Student: What is the target?

Tutor: It is known here only as a conserved domain protein, and the sequence may be one domain of it. The site spans helices and loops bearing aromatic, polar and charged side chains.

Student: Here is the target: MTNRATCRIIETLGSPTTDAAIGCLIGLGHHELADKLAAAEYDRDFWQRSLDKLPRNSELAGADDNDNADPFWAFKYKDVAAGDLAFSNLTAAQKEVNRLSAEVEEIRQQMILQLPLGTYEDHLGL

And here is the starting design, a 92-residue minibinder: MSEKELFKKFFRKFRRRLKERSSSMSSDLIDELVERLYRQLLERYNEDPDGDPAELAREVYREFDNPFLDDYEDEYEETIEEFEEELRRRRR

A model of the two together, with the target as the first chain:
């Protein structure tokens, strides 16, 4: 693998939750990490969409023309248990994405260290 | 203005900052995060009504420890500093 190709992989891994970064991990032989990261991102996206679709009590937020009511702080979701479940699972999925992204960053740093001194900096136009 | 209204004003400012400065969070997620923080501050204040509201707000943010807010501690502190100034003006 050329130094130019290595520098492109290092740059791509800087955004570890992208399809390109997952492809790079597979190409480097990090199949388990790639699979776990893709799964965690899918879970996060699933629970994000679930949260965004839940019916809310936002009607109270704008009911008073003078903004004298307390509409923003009423119960947010008509189904509180469903809201709590989606929020809890979304939070857990994001924690897992963050944990796996730290592992990708460690790989990225080791690849930089194996390049000739100054090589990655030259790639970035420094 | 009641303590509840002061906390609402505080969290409306933080909500606005999050919506202005975040490129990754949906508006609904930001609303949910802010509402949860607000409810936790109300509970904390009911347990310690003699506590300094600004310090209680710092404690609540730290205890909330949500991964979506890892990068927004500075925005929260900016909002707290404005809150402290408002509290000083009201005590005149």
């Amino acid at each position: 693998m050329t130094n130019r190709a290595t520098c492109r992989i290092i740059e791509t891994l800087g955004s570890p939750t992208t399809d390109a970064a997952i492809g790079c991990l597979i190409g480097l032989g990090h199949h388990e990490l790639a699979d776990k990261l893709a799964a965690a991102e899918y879970d996060r996206d699933f629970w994000q969409r679930s949260l965004d679709k839940l019916p809310r009590n936002s009607e109270l937020a704008g009911a008073d023309d003078n903004d004298n009511a307390d509409p923003f702080w009423a119960f947010k979701y008509k189904d509180v248990a469903a809201g709590d479940l989606a929020f809890s699972n979304l939070t857990a999925a994001q924690k897992e994405v963050n944990r796996l992204s730290a592992e990708v960053e460690e790989i990225r740093q080791q690849m930089i260290l194996q390049l000739p001194l100054g090589t990655y900096e030259d790639h970035l136009g420094l | 203005m009641s303590e509840k209204e002061l906390f609402k004003k505080f969290f409306r400012k933080f909500r606005r900052r999050l919506k202005e400065r975040s490129s990754s969070m949906s508006s609904d997620l930001i609303d949910e995060l802010v509402e949860r923080l607000y409810r936790q501050l109300l509970e904390r204040y009911n347990e310690d009504p003699d506590g300094d509201p600004a310090e209680l707000a710092r404690e609540v943010y730290r205890e909330f420890d949500n991964p979506f807010l890892d990068d927004y501690e500075d925005e929260y502190e900016e909002t707290i500093e404005e809150f402290e100034e408002e509290l000083r003006r009201r005590r005149r």

Tutor: All the structures and binding outcomes we discuss are computed, not measured. Substitutions are always in the binder, and each mutant is compared with the template, the best design so far.

Student: Loop residue Ser26 hydrogen-bonds to target Gln48 and Asp52, while Glu35 in helix 2 touches target Trp73 and salt-bridges target Lys76. Does Ser26His/Glu35Asp make a weaker binder?

Tutor: Yes, far weaker in the prediction, with no reliable placement on the target. Histidine may crowd the loop, or aspartate may be too short to reach its partners.

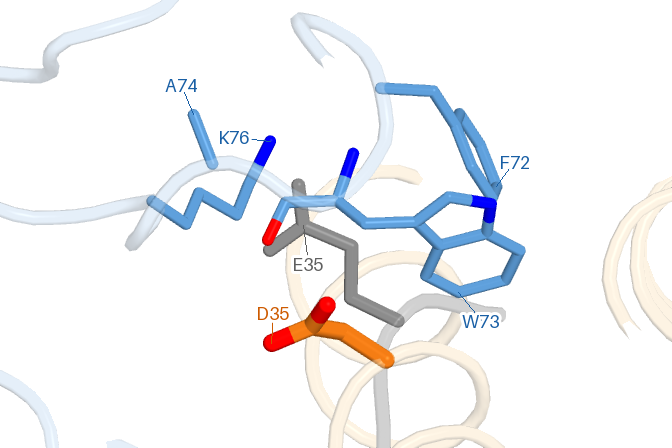
Glu35Asp near target Trp73 and Lys76, with the old side chain gray, the new one orange and target residues blue. These views use one predicted model apiece and draw its polar contacts as dashes; the text goes by what most predictions agree on, which may be fewer bonds.

Student: Asn46 in helix 2 has no stable target contact. Could Asn46Lys weaken the interaction?

Tutor: Unlikely; predicted binding stays similar. Lysine finds no partner either, and a new salt bridge from binder Arg12 to target Asp70 brings no evident benefit.

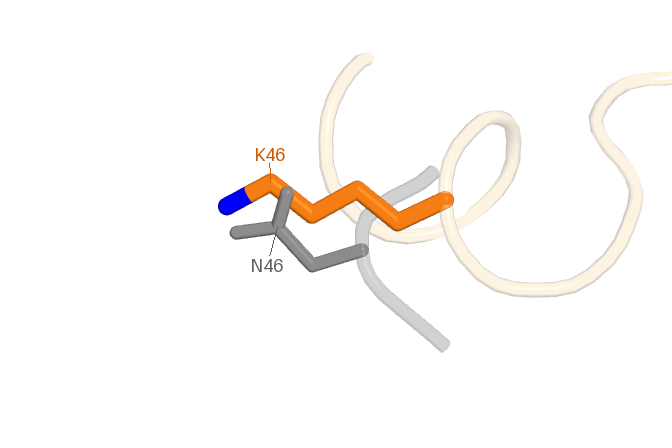
Asn46Lys, with no target residue near enough to draw.

Student: Glu20 and Glu86 lie away from the interface, unlike Glu35. Does Glu20Arg/Glu35Arg/Glu86Asp reduce binding?

Tutor: No, predicted binding increases, and this becomes the template. Arg35 hydrogen-bonds to the backbone of target Phe72 and lies against that residue and Phe75. Binder Asp70 also gains a hydrogen bond to target Asn98. Arg35 is the likeliest contributor, since the other two still make no contact, but it isn't tested alone.

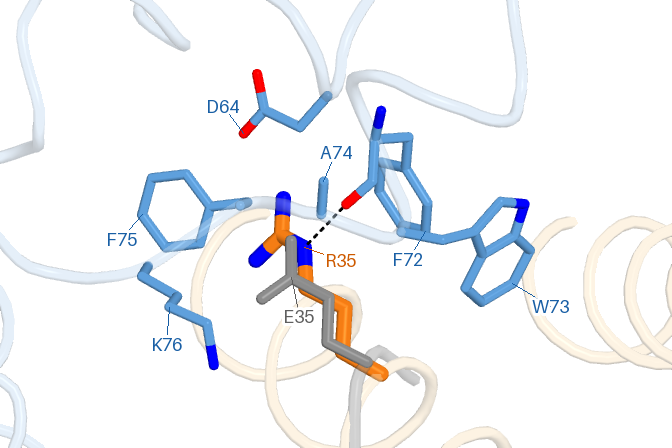
Glu35Arg beside target Phe72, Trp73, Phe75 and Lys76.

Student: Given those contacts with target Phe72 and Phe75, does Arg35Lys leave binding unchanged?

Tutor: Yes, essentially unchanged in the model, so Arg35 stays. Lysine loses Phe75 but keeps both interactions with Phe72, suggesting that either long, positive side chain serves.

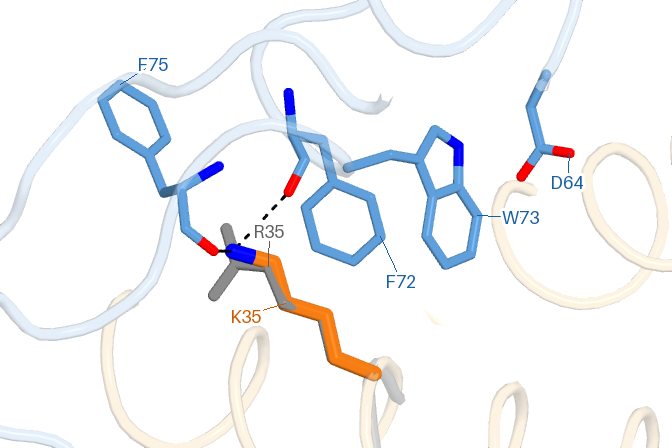
Arg35Lys near target Phe72 and Phe75.

Student: Arg15 in helix 1 rests on target Phe72, and Val34 and Tyr38 in helix 2 on target Trp73. Is Arg15Met/Val34Gln/Tyr38His an improvement?

Tutor: No, a predicted step backward. Met15 and Gln34 lose contact, His38 moves to target Pro71, and the binder shifts, pulling its Lys8 and Phe11 off Trp73. New salt bridges to target Lys76 apparently cannot replace that aromatic packing.

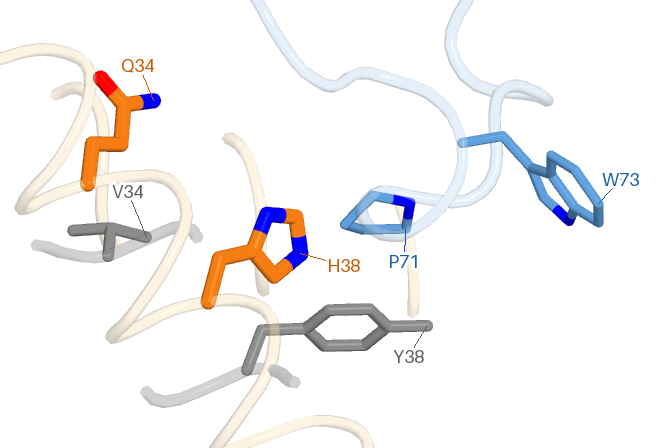
Tyr38His and Val34Gln near target Pro71 and Trp73.

Student: Leu33 in helix 2 sits against target Phe87. Does Leu33Met make a weaker binder?

Tutor: No, computed binding is about the same, and the template stands. Methionine keeps the contact, and binder Leu29 joins it. Either flexible hydrophobic side chain seems to suit this ring.

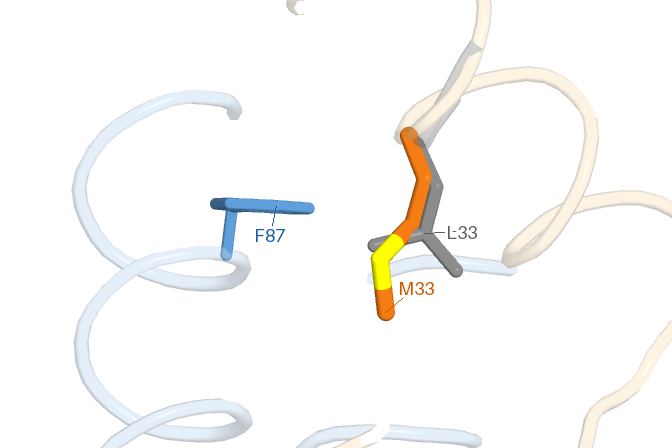
Leu33Met against target Phe87.

Student: In helix 1, Glu5 has no partner and Lys8 touches target Trp73. Loop residue Pro67 meets target Thr91, Gln94 and Lys95, and its backbone hydrogen-bonds to Asn98. Could Glu5Lys/Lys8Tyr/Pro67Leu weaken the interaction?

Tutor: Yes, it likely weakens it greatly, and no convincing complex emerges. Losing proline may loosen the loop, or tyrosine may fit poorly near the acidic target loop.

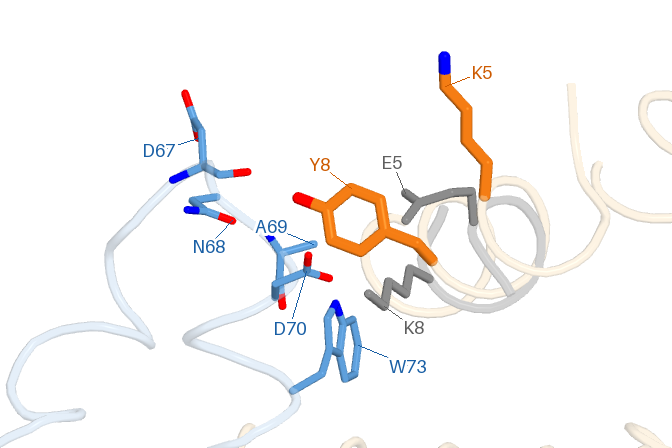
Lys8Tyr and Glu5Lys, overlaid on the template's pose, near target Asp67, Asp70 and Trp73.

Student: Arg36 in helix 2 salt-bridges target Asp84 and leans on Phe87. Does Arg36Met reduce binding?

Tutor: Yes, it reduces predicted binding. Methionine still touches Phe87 but cannot pair with Asp84. As the only substitution, it gives good evidence that the charge matters here.

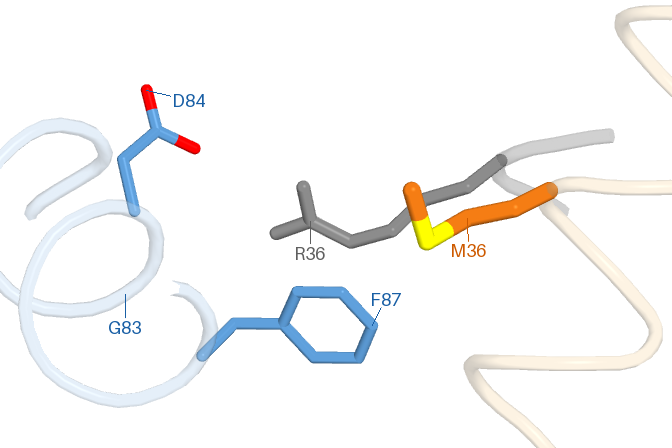
Arg36Met beside target Asp84 and Phe87.

Student: Phe11 and Tyr38 both contact target Trp73, while Glu5 touches nothing. Does Glu5Met/Phe11Tyr/Tyr38Ala leave binding unchanged?

Tutor: No, modelled binding goes down. Met5 makes no contact, Tyr11 only grazes target Phe72, and Ala38 touches Phe72 and Trp73. Binder Arg15 and Asp31 leave Phe72, so the fit around these rings probably suffers despite new salt bridges.

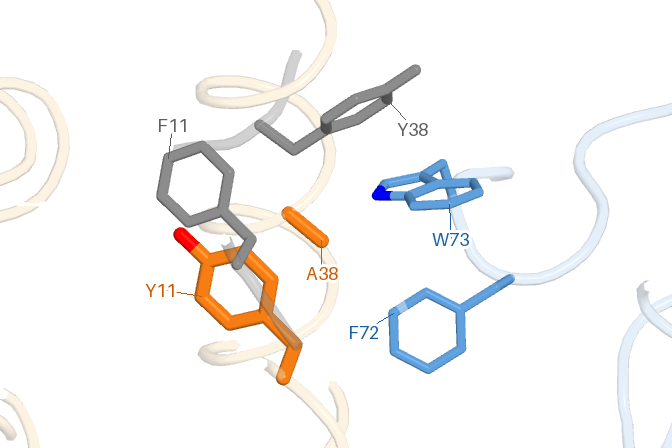
Tyr38Ala and Phe11Tyr near target Phe72 and Trp73.

Student: Arg15 contacts target Phe72, Ser26 now just brushes target Gln48, and Tyr38 contacts target Trp73. Is Arg15Ser/Ser26Ala/Tyr38Ile an improvement?

Tutor: No, a large predicted step backward, without a trustworthy pose. Short serine and branched isoleucine may cover the two rings poorly, though no single substitution can be blamed.

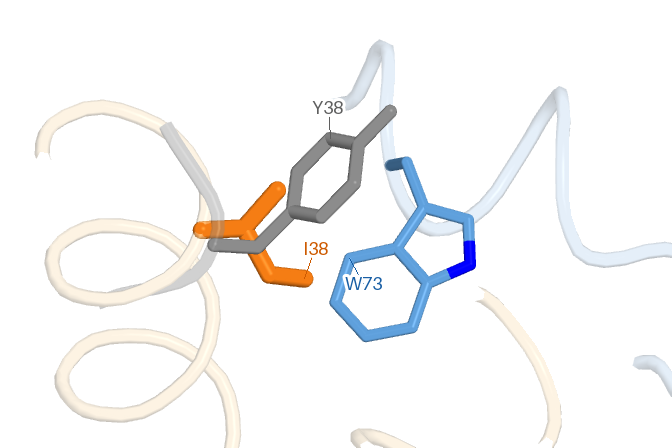
Tyr38Ile, superimposed on the template's pose, near target Trp73.

Student: Tyr38 rests on target Trp73, and loop residue Phe68 on target Leu90 and Gln94. Does Tyr38Arg/Phe68Tyr make a weaker binder?

Tutor: Yes, much weaker by prediction, and its position is uncertain. Both add polarity at packed surfaces, where a buried charge or hydroxyl could be costly.

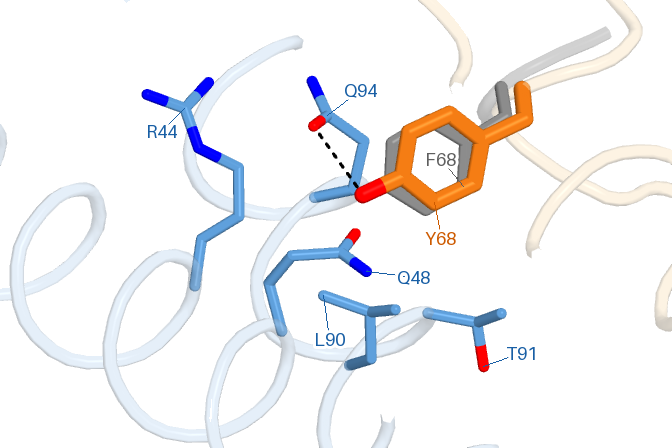
Phe68Tyr near target Arg44, Leu90 and Gln94.

Student: In helix 2, Glu32 touches target Phe87 and Val34 touches target Trp73. Could Glu32Trp/Val34Ser weaken the interaction?

Tutor: Yes, it likely weakens it severely, leaving no dependable pose. Tryptophan may be too bulky, while serine gives up hydrophobic surface.

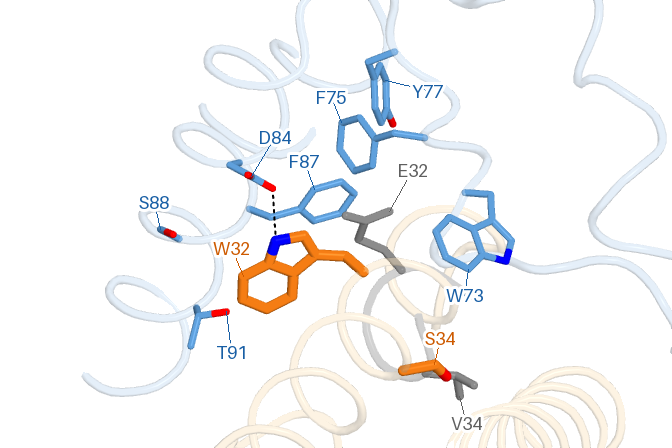
Glu32Trp and Val34Ser near target Trp73, Tyr77 and Phe87.

Student: Asp28 in helix 2 salt-bridges target Arg56 but lies near the like-charged target Asp52. Arg36 meets target Asp84 and Phe87, and Tyr38 meets target Trp73. Does Asp28Glu/Arg36Leu/Tyr38Leu reduce binding?

Tutor: Yes, the model says it does. Glu28 keeps a negative charge beside Asp52, and both leucines keep their aromatic partners. The Asp84 salt bridge is gone, a plausible cause given Arg36Met.

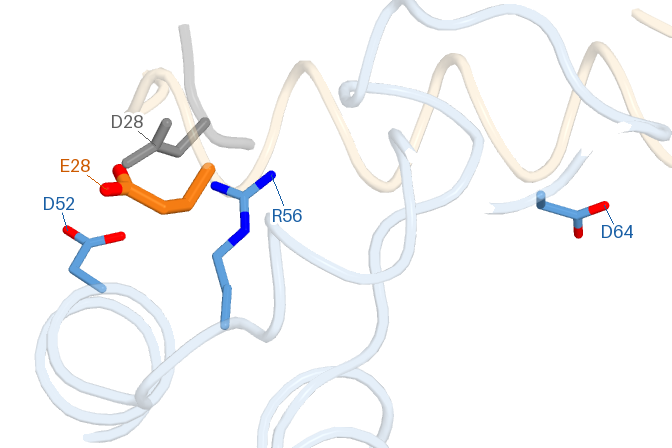
Asp28Glu near target Asp52 and Arg56.

Student: The binder's loop residue Asp70 hydrogen-bonds to target Asn98. Does Asp70Glu leave binding unchanged?

Tutor: No, predicted binding goes up, making this the template. Glu70 keeps that bond, while binder Asn66 loses one to target Thr91. The longer side chain may reach more comfortably, but the contacts don't explain the gain.

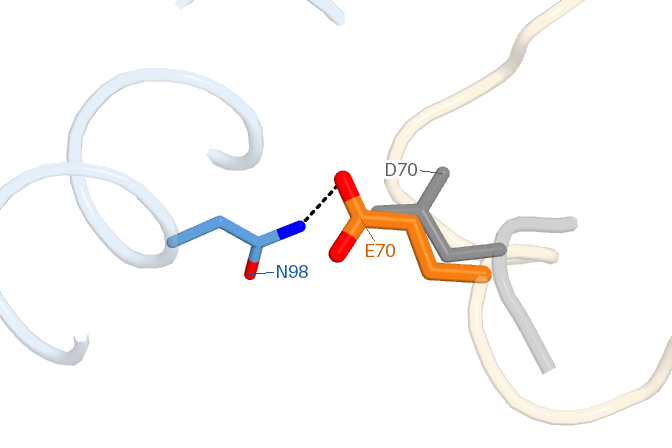
Asp70Glu beside target Asn98.

Student: Asp28 still sits near target Asp52, and Tyr61 in helix 3 has no target partner. Is Asp28Asn/Tyr61Phe an improvement?

Tutor: Yes, a predicted improvement, and both carry forward. Asn28 hydrogen-bonds to Asp52, turning a likely repulsion into an attraction. Phe61 makes no contact, though it could help indirectly.

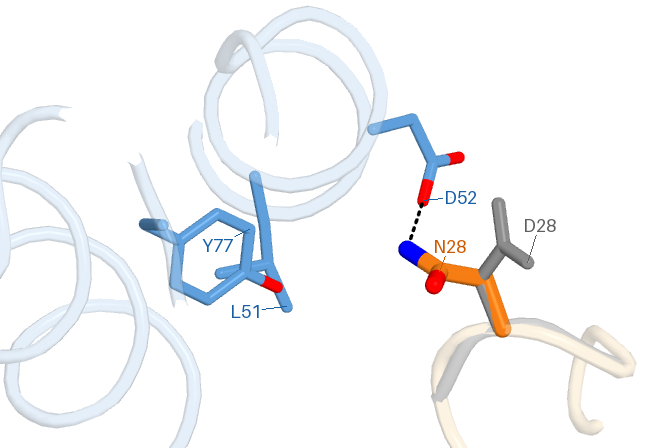
Asp28Asn near target Leu51, Asp52 and Tyr77.

Student: Leu33 and Arg36 contact target Phe87, Arg36 also pairs with target Asp84, and Phe68 now touches target Arg44, Leu90 and Gln94. Does Leu33Arg/Arg36Gln/Phe68Gln make a weaker binder?

Tutor: Yes, far weaker as modelled. Arg33 and Gln36 still touch Phe87, and Arg33 hydrogen-bonds to target Thr91. But the Asp84 salt bridge disappears and Gln68 retains only Gln94, losses that probably outweigh the new bonds.

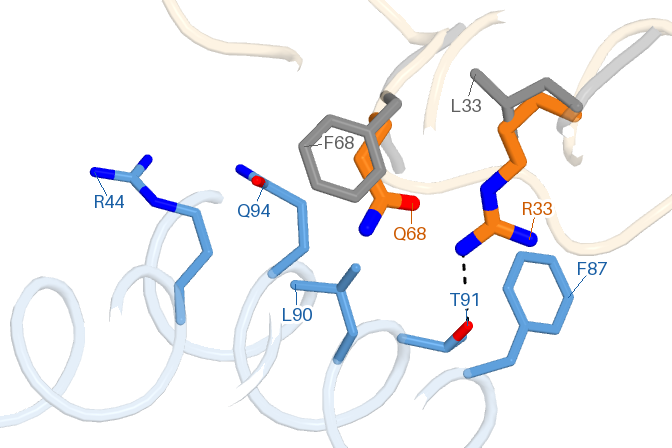
Phe68Gln and Leu33Arg near target Phe87, Leu90, Thr91 and Gln94.

Student: Asp31 in helix 2 lies against target Phe72, and Arg36 against target Asp84 and Phe87. Could Asp31Asn/Arg36Met weaken the interaction?

Tutor: Yes, it likely does. Asn31 keeps Phe72 and Met36 keeps Phe87, so the missing salt bridge is again the simplest explanation.

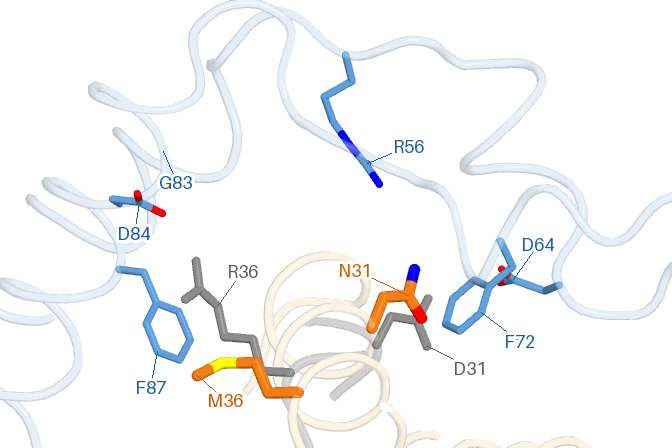
Arg36Met and Asp31Asn near target Phe72, Asp84 and Phe87.

Student: Lys8 salt-bridges target Asp67 and touches Trp73. Phe68 contacts target Arg44, Leu90 and Gln94, and Glu70 bonds to target Asn98. Does Lys8Tyr/Phe68Gly/Glu70Lys reduce binding?

Tutor: Yes, predicted binding falls sharply. Tyr8 moves to target Pro71, Gly68 and Lys70 lose contact, and binder Arg35 loses its bond to target Phe72. Both ends of the interface seem to loosen.

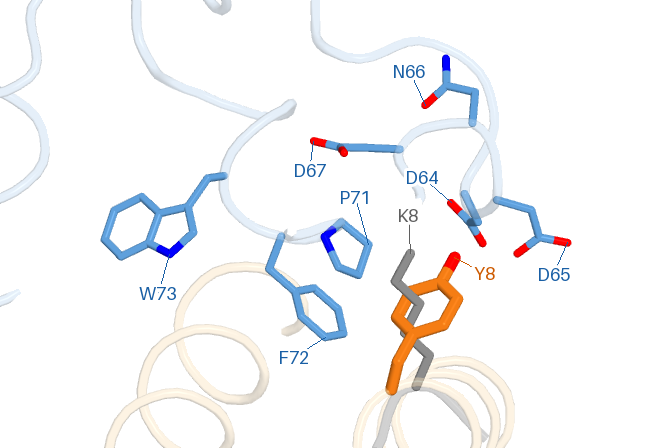
Lys8Tyr near target Asp67, Pro71 and Trp73.

Student: Ser26 skims target Gln48 and Asp52, Asn28 bonds to that aspartate, and Phe68 sits on target Arg44, Leu90 and Gln94. Does Ser26Leu/Asn28Met/Phe68Met leave binding unchanged?

Tutor: No, computed binding goes down. Leu26 touches target Gln94, Met28 meets Asp52 without a hydrogen bond, and Met68 moves to target Thr91, Gln94 and Lys95. Binder Pro67 and Glu70 both lose their bonds to target Asn98, suggesting a displaced loop.

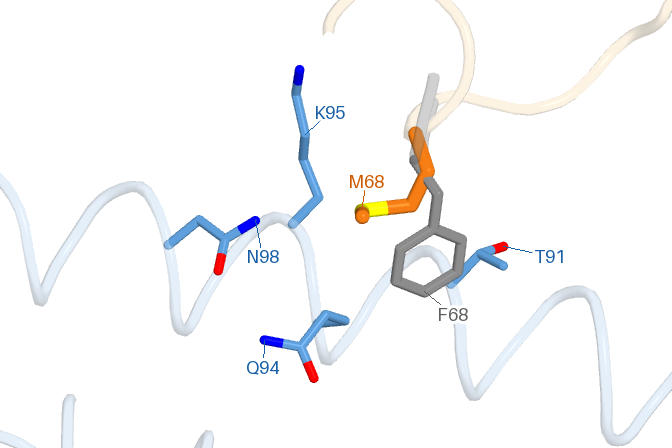
Phe68Met, with the old binder overlaid on the new pose, near target Thr91, Gln94, Lys95 and Asn98.

Student: Which design comes out best overall?

Tutor: The one carrying Glu20Arg/Asp28Asn/Glu35Arg/Tyr61Phe/Asp70Glu/Glu86Asp. It is predicted to bind far better than the start, with a confidently modelled interface: MSEKELFKKFFRKFRRRLKRRSSSMSSNLIDELVRRLYRQLLERYNEDPDGDPAELAREVFREFDNPFLEDYEDEYEETIEEFEEDLRRRRR

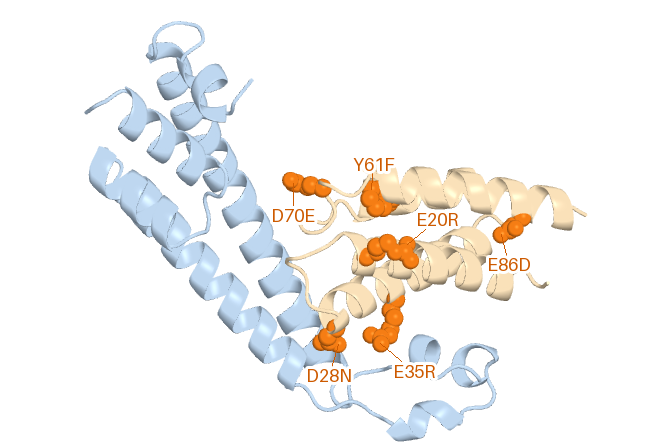
The final complex, with the target pale blue, the binder pale orange and side chains differing from the start as orange spheres.

Student: What does this target want from a binder?

Tutor: The predictions favor covering its aromatic residues. Binder Phe11 and Tyr38 lie on target Trp73, while binder Arg15, Asp31 and Val34 surround target Phe72. Position 35 suits arginine or lysine, which reaches that residue's backbone. Against target Phe87, binder Glu32 and Phe64 sit alongside leucine or methionine at 33.

They also favor matched polar partners: binder Arg36 for target Asp84, Lys8 for target Asp67, neutral Asn28 for target Asp52, and Glu70 for target Asn98. The binder loop does best with Pro67 and Phe68 against the target helix running through Leu90 and Gln94.

Avoid removing the positive charge at 36, and be wary of an acid at 28 or of replacing Tyr38 or Phe68. Those last three cautions rest on combined substitutions, so they are less certain.